# Fitting a helical minibinder to a DUF4325 protein

The starting design is a 75-residue minibinder whose three helices rest against a DUF4325 domain-containing protein from unclassified Methanosarcinaceae, possibly one domain of that protein. All structures and binding outcomes here are predicted, not measured.

Target: MNKLNVRQIVNDGMGVMSTDGKKVYAEIKREIEKNGKAIVSFKDFEIVTGNFLNGIVWKFPEDFNGKNINDLIEFVDISDGNRKLICSALRDAELCYRYPKEYEEIMNQFWEEFY

Starting design: SEDINKILKEQLFSILAYAYTVEHTKKTLRIIIRQLKTVLKQLEDNNGPKETIDDAKGGVLEYVRKYESKFGEKF

Here is the predicted structure of the unmutated complex.
Amino acid sequence: MNKLNVRQIVNDGMGVMSTDGKKVYAEIKREIEKNGKAIVSFKDFEIVTGNFLNGIVWKFPEDFNGKNINDLIEFVDISDGNRKLICSALRDAELCYRYPKEYEEIMNQFWEEFY
Amino acid sequence: SEDINKILKEQLFSILAYAYTVEHTKKTLRIIIRQLKTVLKQLEDNNGPKETIDDAKGGVLEYVRKYESKFGEKF
């Protein structure tokens, strides 16, 4: 079972944009399909944003039919703070997958006030 | 001439990376959100790529949520 190294996949020490997060997800999905589980290391990878983490987890509920991420992905070498950010990103992804109309209504209300 | 949307994407990247590292006070969060709002508007005005616009929107949402959570008041 290979340990996926986020720094190597992104070819950078920081994850800022969603496109880099999607690169990480592509490797995670491949590893789950091949070996039933992915181990993902954040060693030497300090900066992560909400956009990056959304790129990693946004498609997980759809692609794995709402399976528990903890059964399929293990995140290692990650700070407690960044682990909490991943959990928050996954919660949003699951809400959008399960309740897309309600999620859209909340986002539309937010942007209506913003504009 | 230079592709304005590439410049805007680089600005978005810089704002988000900076925002991760600085101390989050009312002042710094307001500055971050204002900077993100400005880049978002510029991307929209220049028909920027949807993925970049979505990243700018994601940044605004992230830091508005942080402001409201940290200070218990609407931004």

Helix 1 lies along target loops around M17 and I47. Helices 2 and 3 meet the target's aromatic F110, W111 and F114, and helix 3 also hydrogen-bonds to target S18, G50 and N51.

Each candidate is built from, and compared with, the best design so far, called the reference. Residues belong to the binder unless assigned to the target.

## 1. Positions 13 and 60

Q: What do F13->I and V60->I do?

A: The pair is computed to be favorable and becomes the reference. In helix 1, I13 keeps target V16 and M17 but gives up M14. In helix 3, I60 keeps target W111 and F114 but leaves F110, while L40 loses target W111. Contacts shrink, so any gain may lie in how well the branched side chains fit.

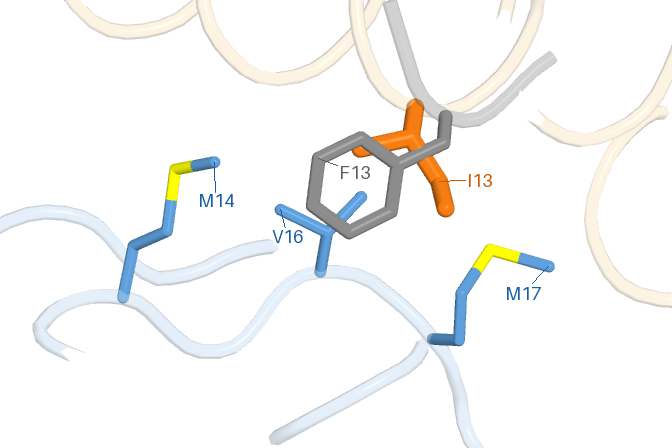
F13->I beside target M14, V16 and M17, with the old side chain gray, the new orange and target residues blue. These views use one predicted model apiece and draw its polar contacts as dashes; some don't hold up in repeat predictions, and the text doesn't count them.

## 2. Positions 33, 60 and 65

Q: How do I33->E, I60->L and R65->L fare?

A: This candidate is expected to be a weaker binder. L60 preserves the packing on target W111 and F114, but E33 in helix 2 only grazes target F114, and L65 forfeits a salt bridge to target D92. A carboxylate is plausibly a poor partner for that aromatic ring.

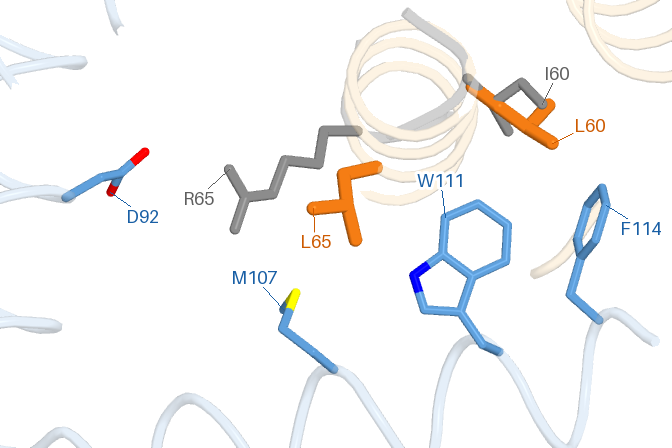
I60->L and R65->L with target D92, W111 and F114.

## 3. Positions 20, 40 and 62

Q: What follows from Y20->F, L40->Q and E62->P?

A: They are predicted to be severely damaging, leaving no reliable binding pose. Phenylalanine lacks the hydroxyl of Y20, which hydrogen-bonds to target E46 and N82. Proline cannot replace E62's bond to the target G50 backbone and may distort helix 3. L40 has little contact to lose.

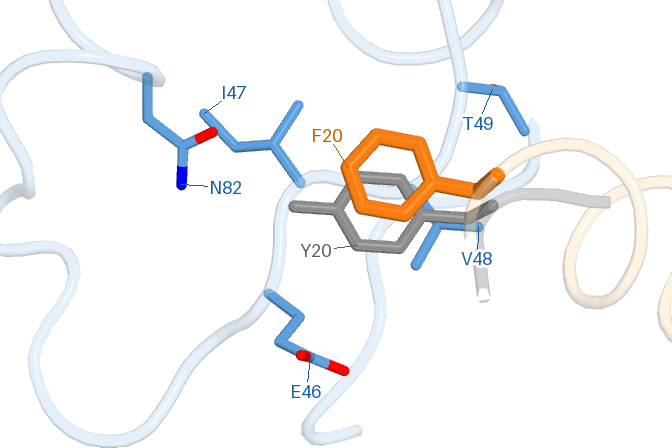
Y20->F near target E46, I47, V48 and N82.

## 4. Positions 20, 33 and 55

Q: What about Y20->F with I33->H and D55->N?

A: The candidate scores far below the reference in prediction and cannot be placed confidently. Besides Y20's hydroxyl, it alters I33's packing on target F114 and removes the charge from D55, which hydrogen-bonds to target S18 and N51. Any of these could contribute.

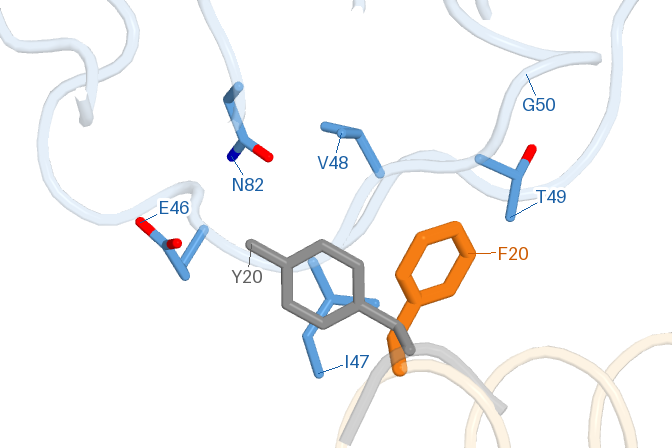
Y20->F, overlaid on the reference pose, near target E46, I47 and N82.

## 5. Positions 13, 20 and 57

Q: Do I13->V, Y20->M and K57->Y help or hurt?

A: They are expected to hurt badly. The shorter V13 retains target M17 but loses V16. M20 lies against target I47, V48 and T49 without tyrosine's hydrogen bonds, while Y57 touches target W111 as lysine does. The losses in helix 1 may matter, though none is isolated.

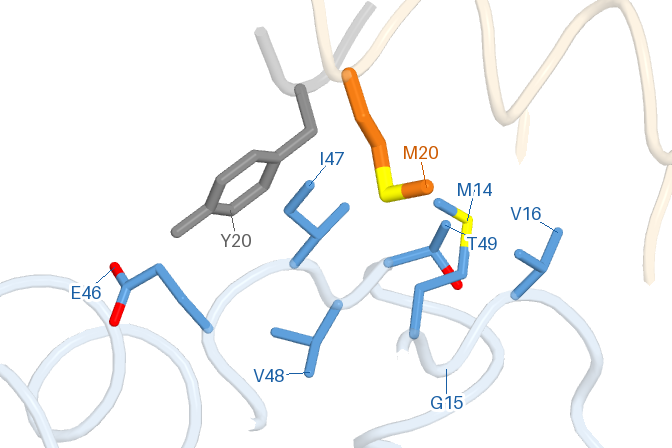
Y20->M with target E46, I47, V48 and T49.

## 6. Positions 55 and 60

Q: What happens with D55->N and I60->L?

A: The result is computed to be highly unfavorable, with no dependable pose. Candidate 2 stays docked with L60, so suspicion falls on N55. Aspartate's carboxylate probably accepts hydrogen bonds from the backbone and side chain of target S18 better than a neutral amide can.

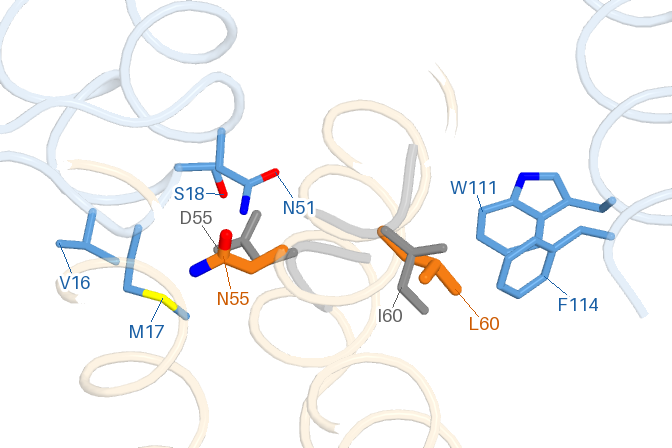
D55->N and I60->L, overlaid on the reference pose, with target S18, N51, W111 and F114.

## 7. Positions 16 and 44

Q: How do L16->I and E44->D compare with the reference?

A: A much weaker binder is expected. I16 in helix 1 keeps target V16 and adds T49, while position 44 in helix 2 merely brushes target Y115 before and after. These contacts do not explain the drop.

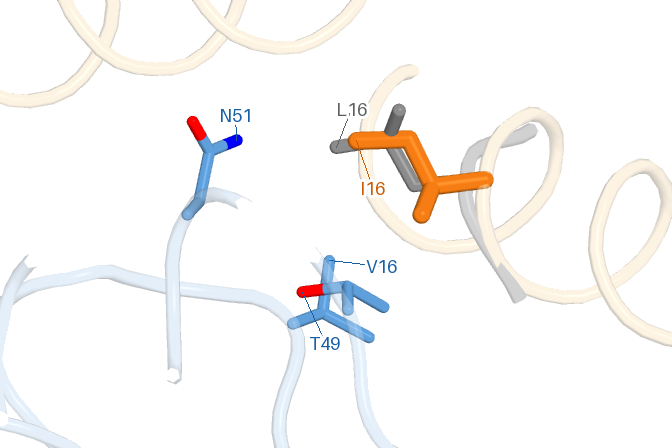
L16->I near target V16, T49 and N51.

## 8. Positions 7, 10 and 52

Q: What is the effect of I7->A, E10->Q and T52->D?

A: The set is predicted to be advantageous and is carried forward. Positions 7 and 10 have no lasting target contact, and 52 only skims target M17 either way. Alanine's preference for helices might contribute, but the interface offers no explanation.

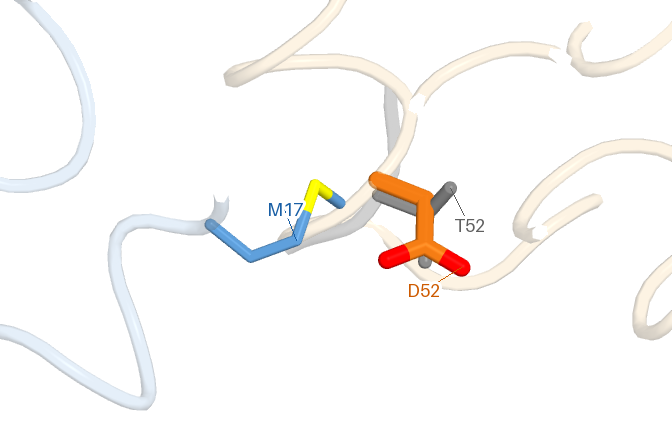
T52->D beside target M17.

## 9. Positions 12, 51 and 54

Q: Where do L12->V, E51->R and D54->E leave the design?

A: Its predicted binding scores below the reference's. V12 still meets target M17, and position 54 stays marginal to target N51. R51 loses most of glutamate's packing on target T19, and its positive charge may sit poorly near target K22.

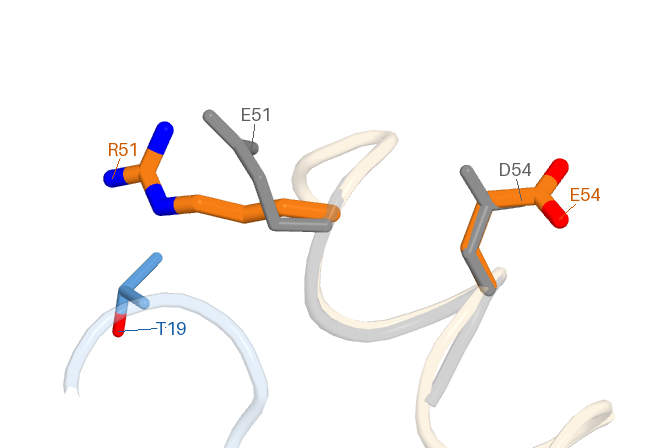
E51->R and D54->E with target T19.

## 10. Positions 16, 55 and 61

Q: What comes of L16->M, D55->R and L61->V?

A: Heavy damage is predicted, and the pose becomes uncertain. Long, positive arginine is unlikely to reproduce D55's bonds to target S18. The other substitutions alter residues that rest on target V16, M107 and F110, so they may share responsibility.

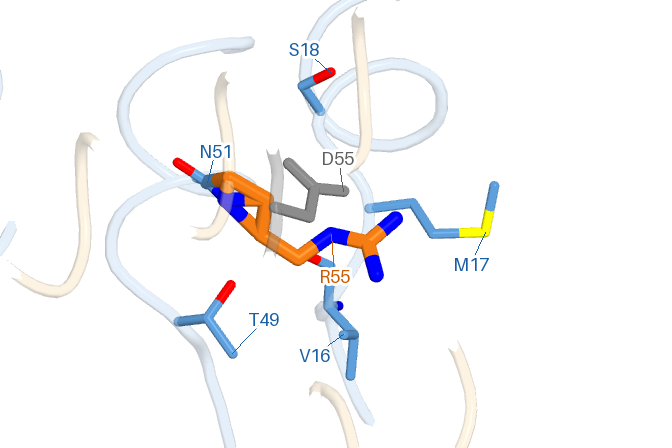
D55->R near target M17, S18 and N51.

## 11. Positions 61 and 62

Q: How does the design respond to L61->K and E62->Q?

A: The pair is computed to be strongly unfavorable. K61 still lies on target M107 and F110, and Q62 keeps the bond to the target G50 backbone. With contacts preserved, one possible cost is lysine's charge against a nonpolar patch.

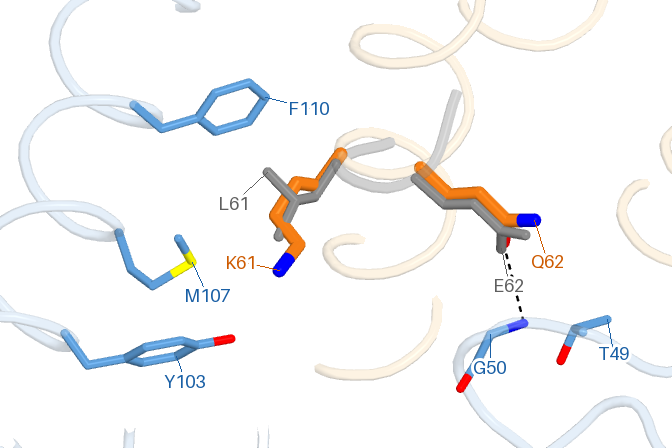
L61->K and E62->Q with target G50, M107 and F110.

## 12. Positions 34, 54 and 61

Q: What if L61->K comes with R34->N and D54->N?

A: This combination is expected to hurt. K61 keeps its packing and gains a salt bridge to target D92, perhaps partly offsetting its charge. However, Y20 loses its bonds to target E46, and A17 leaves target M14. Neither N34 nor N54 steadily touches the target.

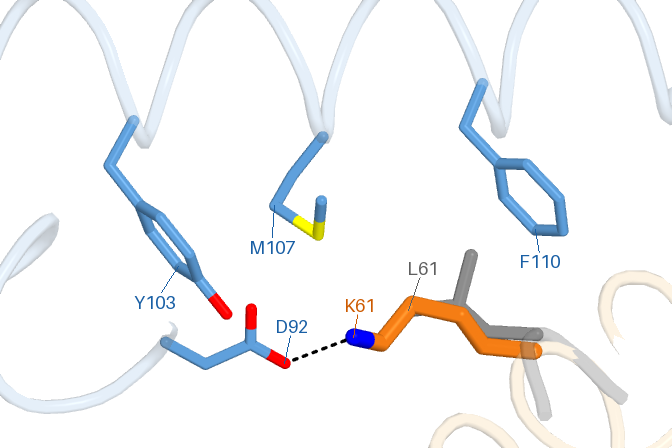
L61->K with target D92, M107 and F110.

## 13. Positions 20, 44 and 62

Q: What do Y20->W, E44->L and E62->L bring?

A: Predicted binding scores far below the reference's, and no convincing pose emerges. The leucine side chains cannot replace the hydrogen bonds to target Y115 and G50, and tryptophan may be too bulky for tyrosine's place beside target E46 and N82.

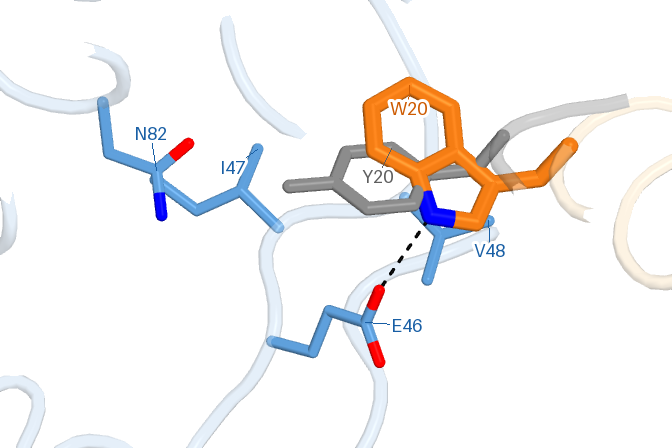
Y20->W near target E46, I47, V48 and N82.

## 14. Positions 20, 21 and 65

Q: How do Y20->A, T21->Q and R65->L turn out?

A: A stronger binder is expected, and it becomes the reference. Q21 takes over threonine's packing on target I47. A20 has only faint contacts, and L65 drops the salt bridge to target D92. I13 also leaves target V16, and A17 leaves target M14.

These losses do not explain the gain, but they suggest that Y20's hydrogen bonds and R65's salt bridge are dispensable here. Earlier candidates altering position 20 may have suffered from their accompanying substitutions, or from keeping bulk without tyrosine's fit.

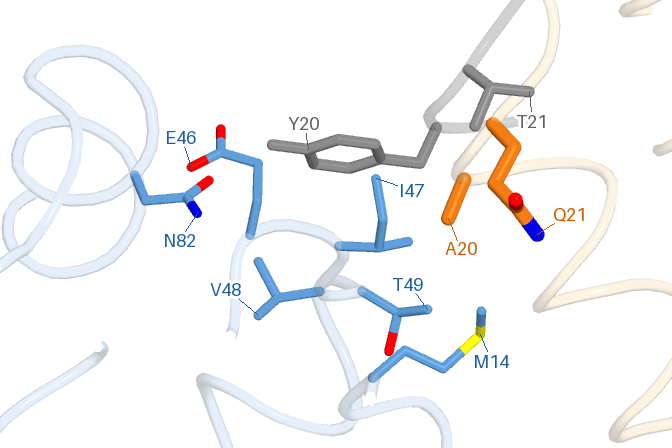
Y20->A and T21->Q with target E46, I47, V48 and N82.

## 15. Positions 12, 17 and 64

Q: What results from L12->S, A17->Q and V64->F?

A: The trio is computed to be unfavorable. Q17 and Q21 gain packing on target M14, and F64 reaches target F114 as well as F110. But position 12 and K9 both leave target M17, and D55 packs less on target S18. Those losses may outweigh the additions.

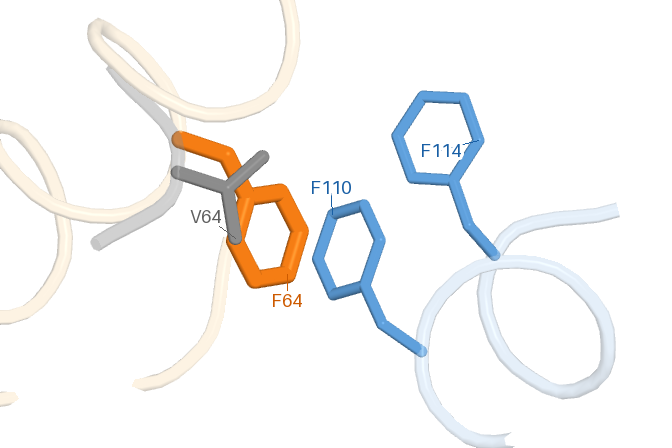
V64->F with target F110 and F114.

## 16. Positions 18, 61 and 62

Q: What difference do Y18->N, L61->Y and E62->Q make?

A: They are predicted to be tolerated, with little change, so the reference stays. Position 18 remains off the interface, and Y61 covers target M107 and F110 as leucine does. Q62 loses the bond to target G50, and E51 its salt bridge to target K22. Tolerance of Q62 here points toward K61 as candidate 11's problem.

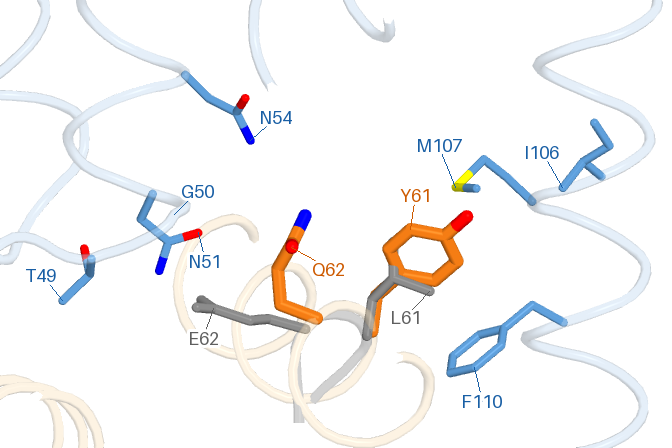
L61->Y and E62->Q with target G50, N54, M107 and F110.

## 17. Positions 9, 40 and 44

Q: What happens with K9->S, L40->I and E44->R?

A: Binding is expected to be about the same, and the reference is retained. S9 leaves target M17, I40 loses its faint contacts, and R44 forgoes the hydrogen bond to target Y115. New packing of Q21 on target M14, and of V64 and F75 on target F114, may compensate.

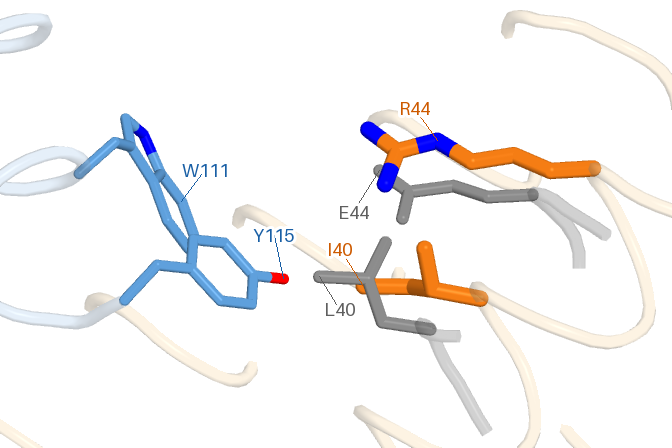
E44->R and L40->I with target W111 and Y115.

## What this target wants

Candidate 14 is the overall best, scoring far above the start in prediction, with a confidently modelled interface. It carries I7->A, E10->Q, F13->I, Y20->A, T21->Q, T52->D, V60->I and R65->L.

Final design: SEDINKALKQQLISILAYAAQVEHTKKTLRIIIRQLKTVLKQLEDNNGPKEDIDDAKGGILEYVLKYESKFGEKF

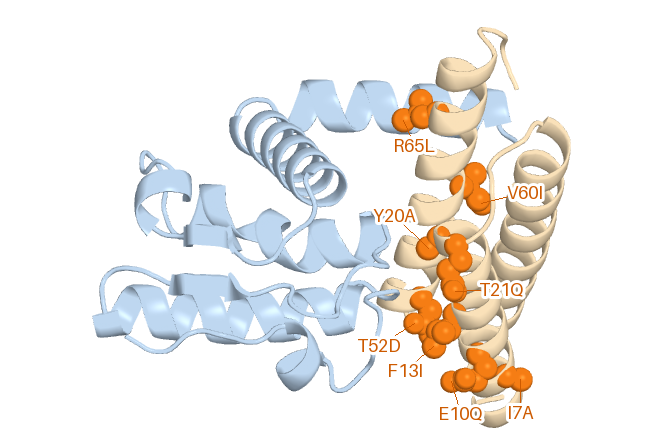
The whole final complex, target pale blue and binder pale orange, with changed side chains as orange spheres.

Because substitutions come in groups, advice on single positions is inference. The predictions favor aliphatic L12, I13 and L16 against target M17 and V16, and hydrophobic I33, I60, L61 and V64 against target M107, F110, W111 and F114. Position 61 also accepts tyrosine. Between these patches they favor aspartate at 55, bonded to target S18 and N51, since every candidate replacing it loses its pose.

At the edge, small A20 with Q21 suits the target's I47 loop, and the polar contacts of 44, 62 and 65 appear negotiable. The predictions discourage replacing D55, charge at 33 or 61, arginine at 51, proline at 62, and losing hydrophobic cover over target M17.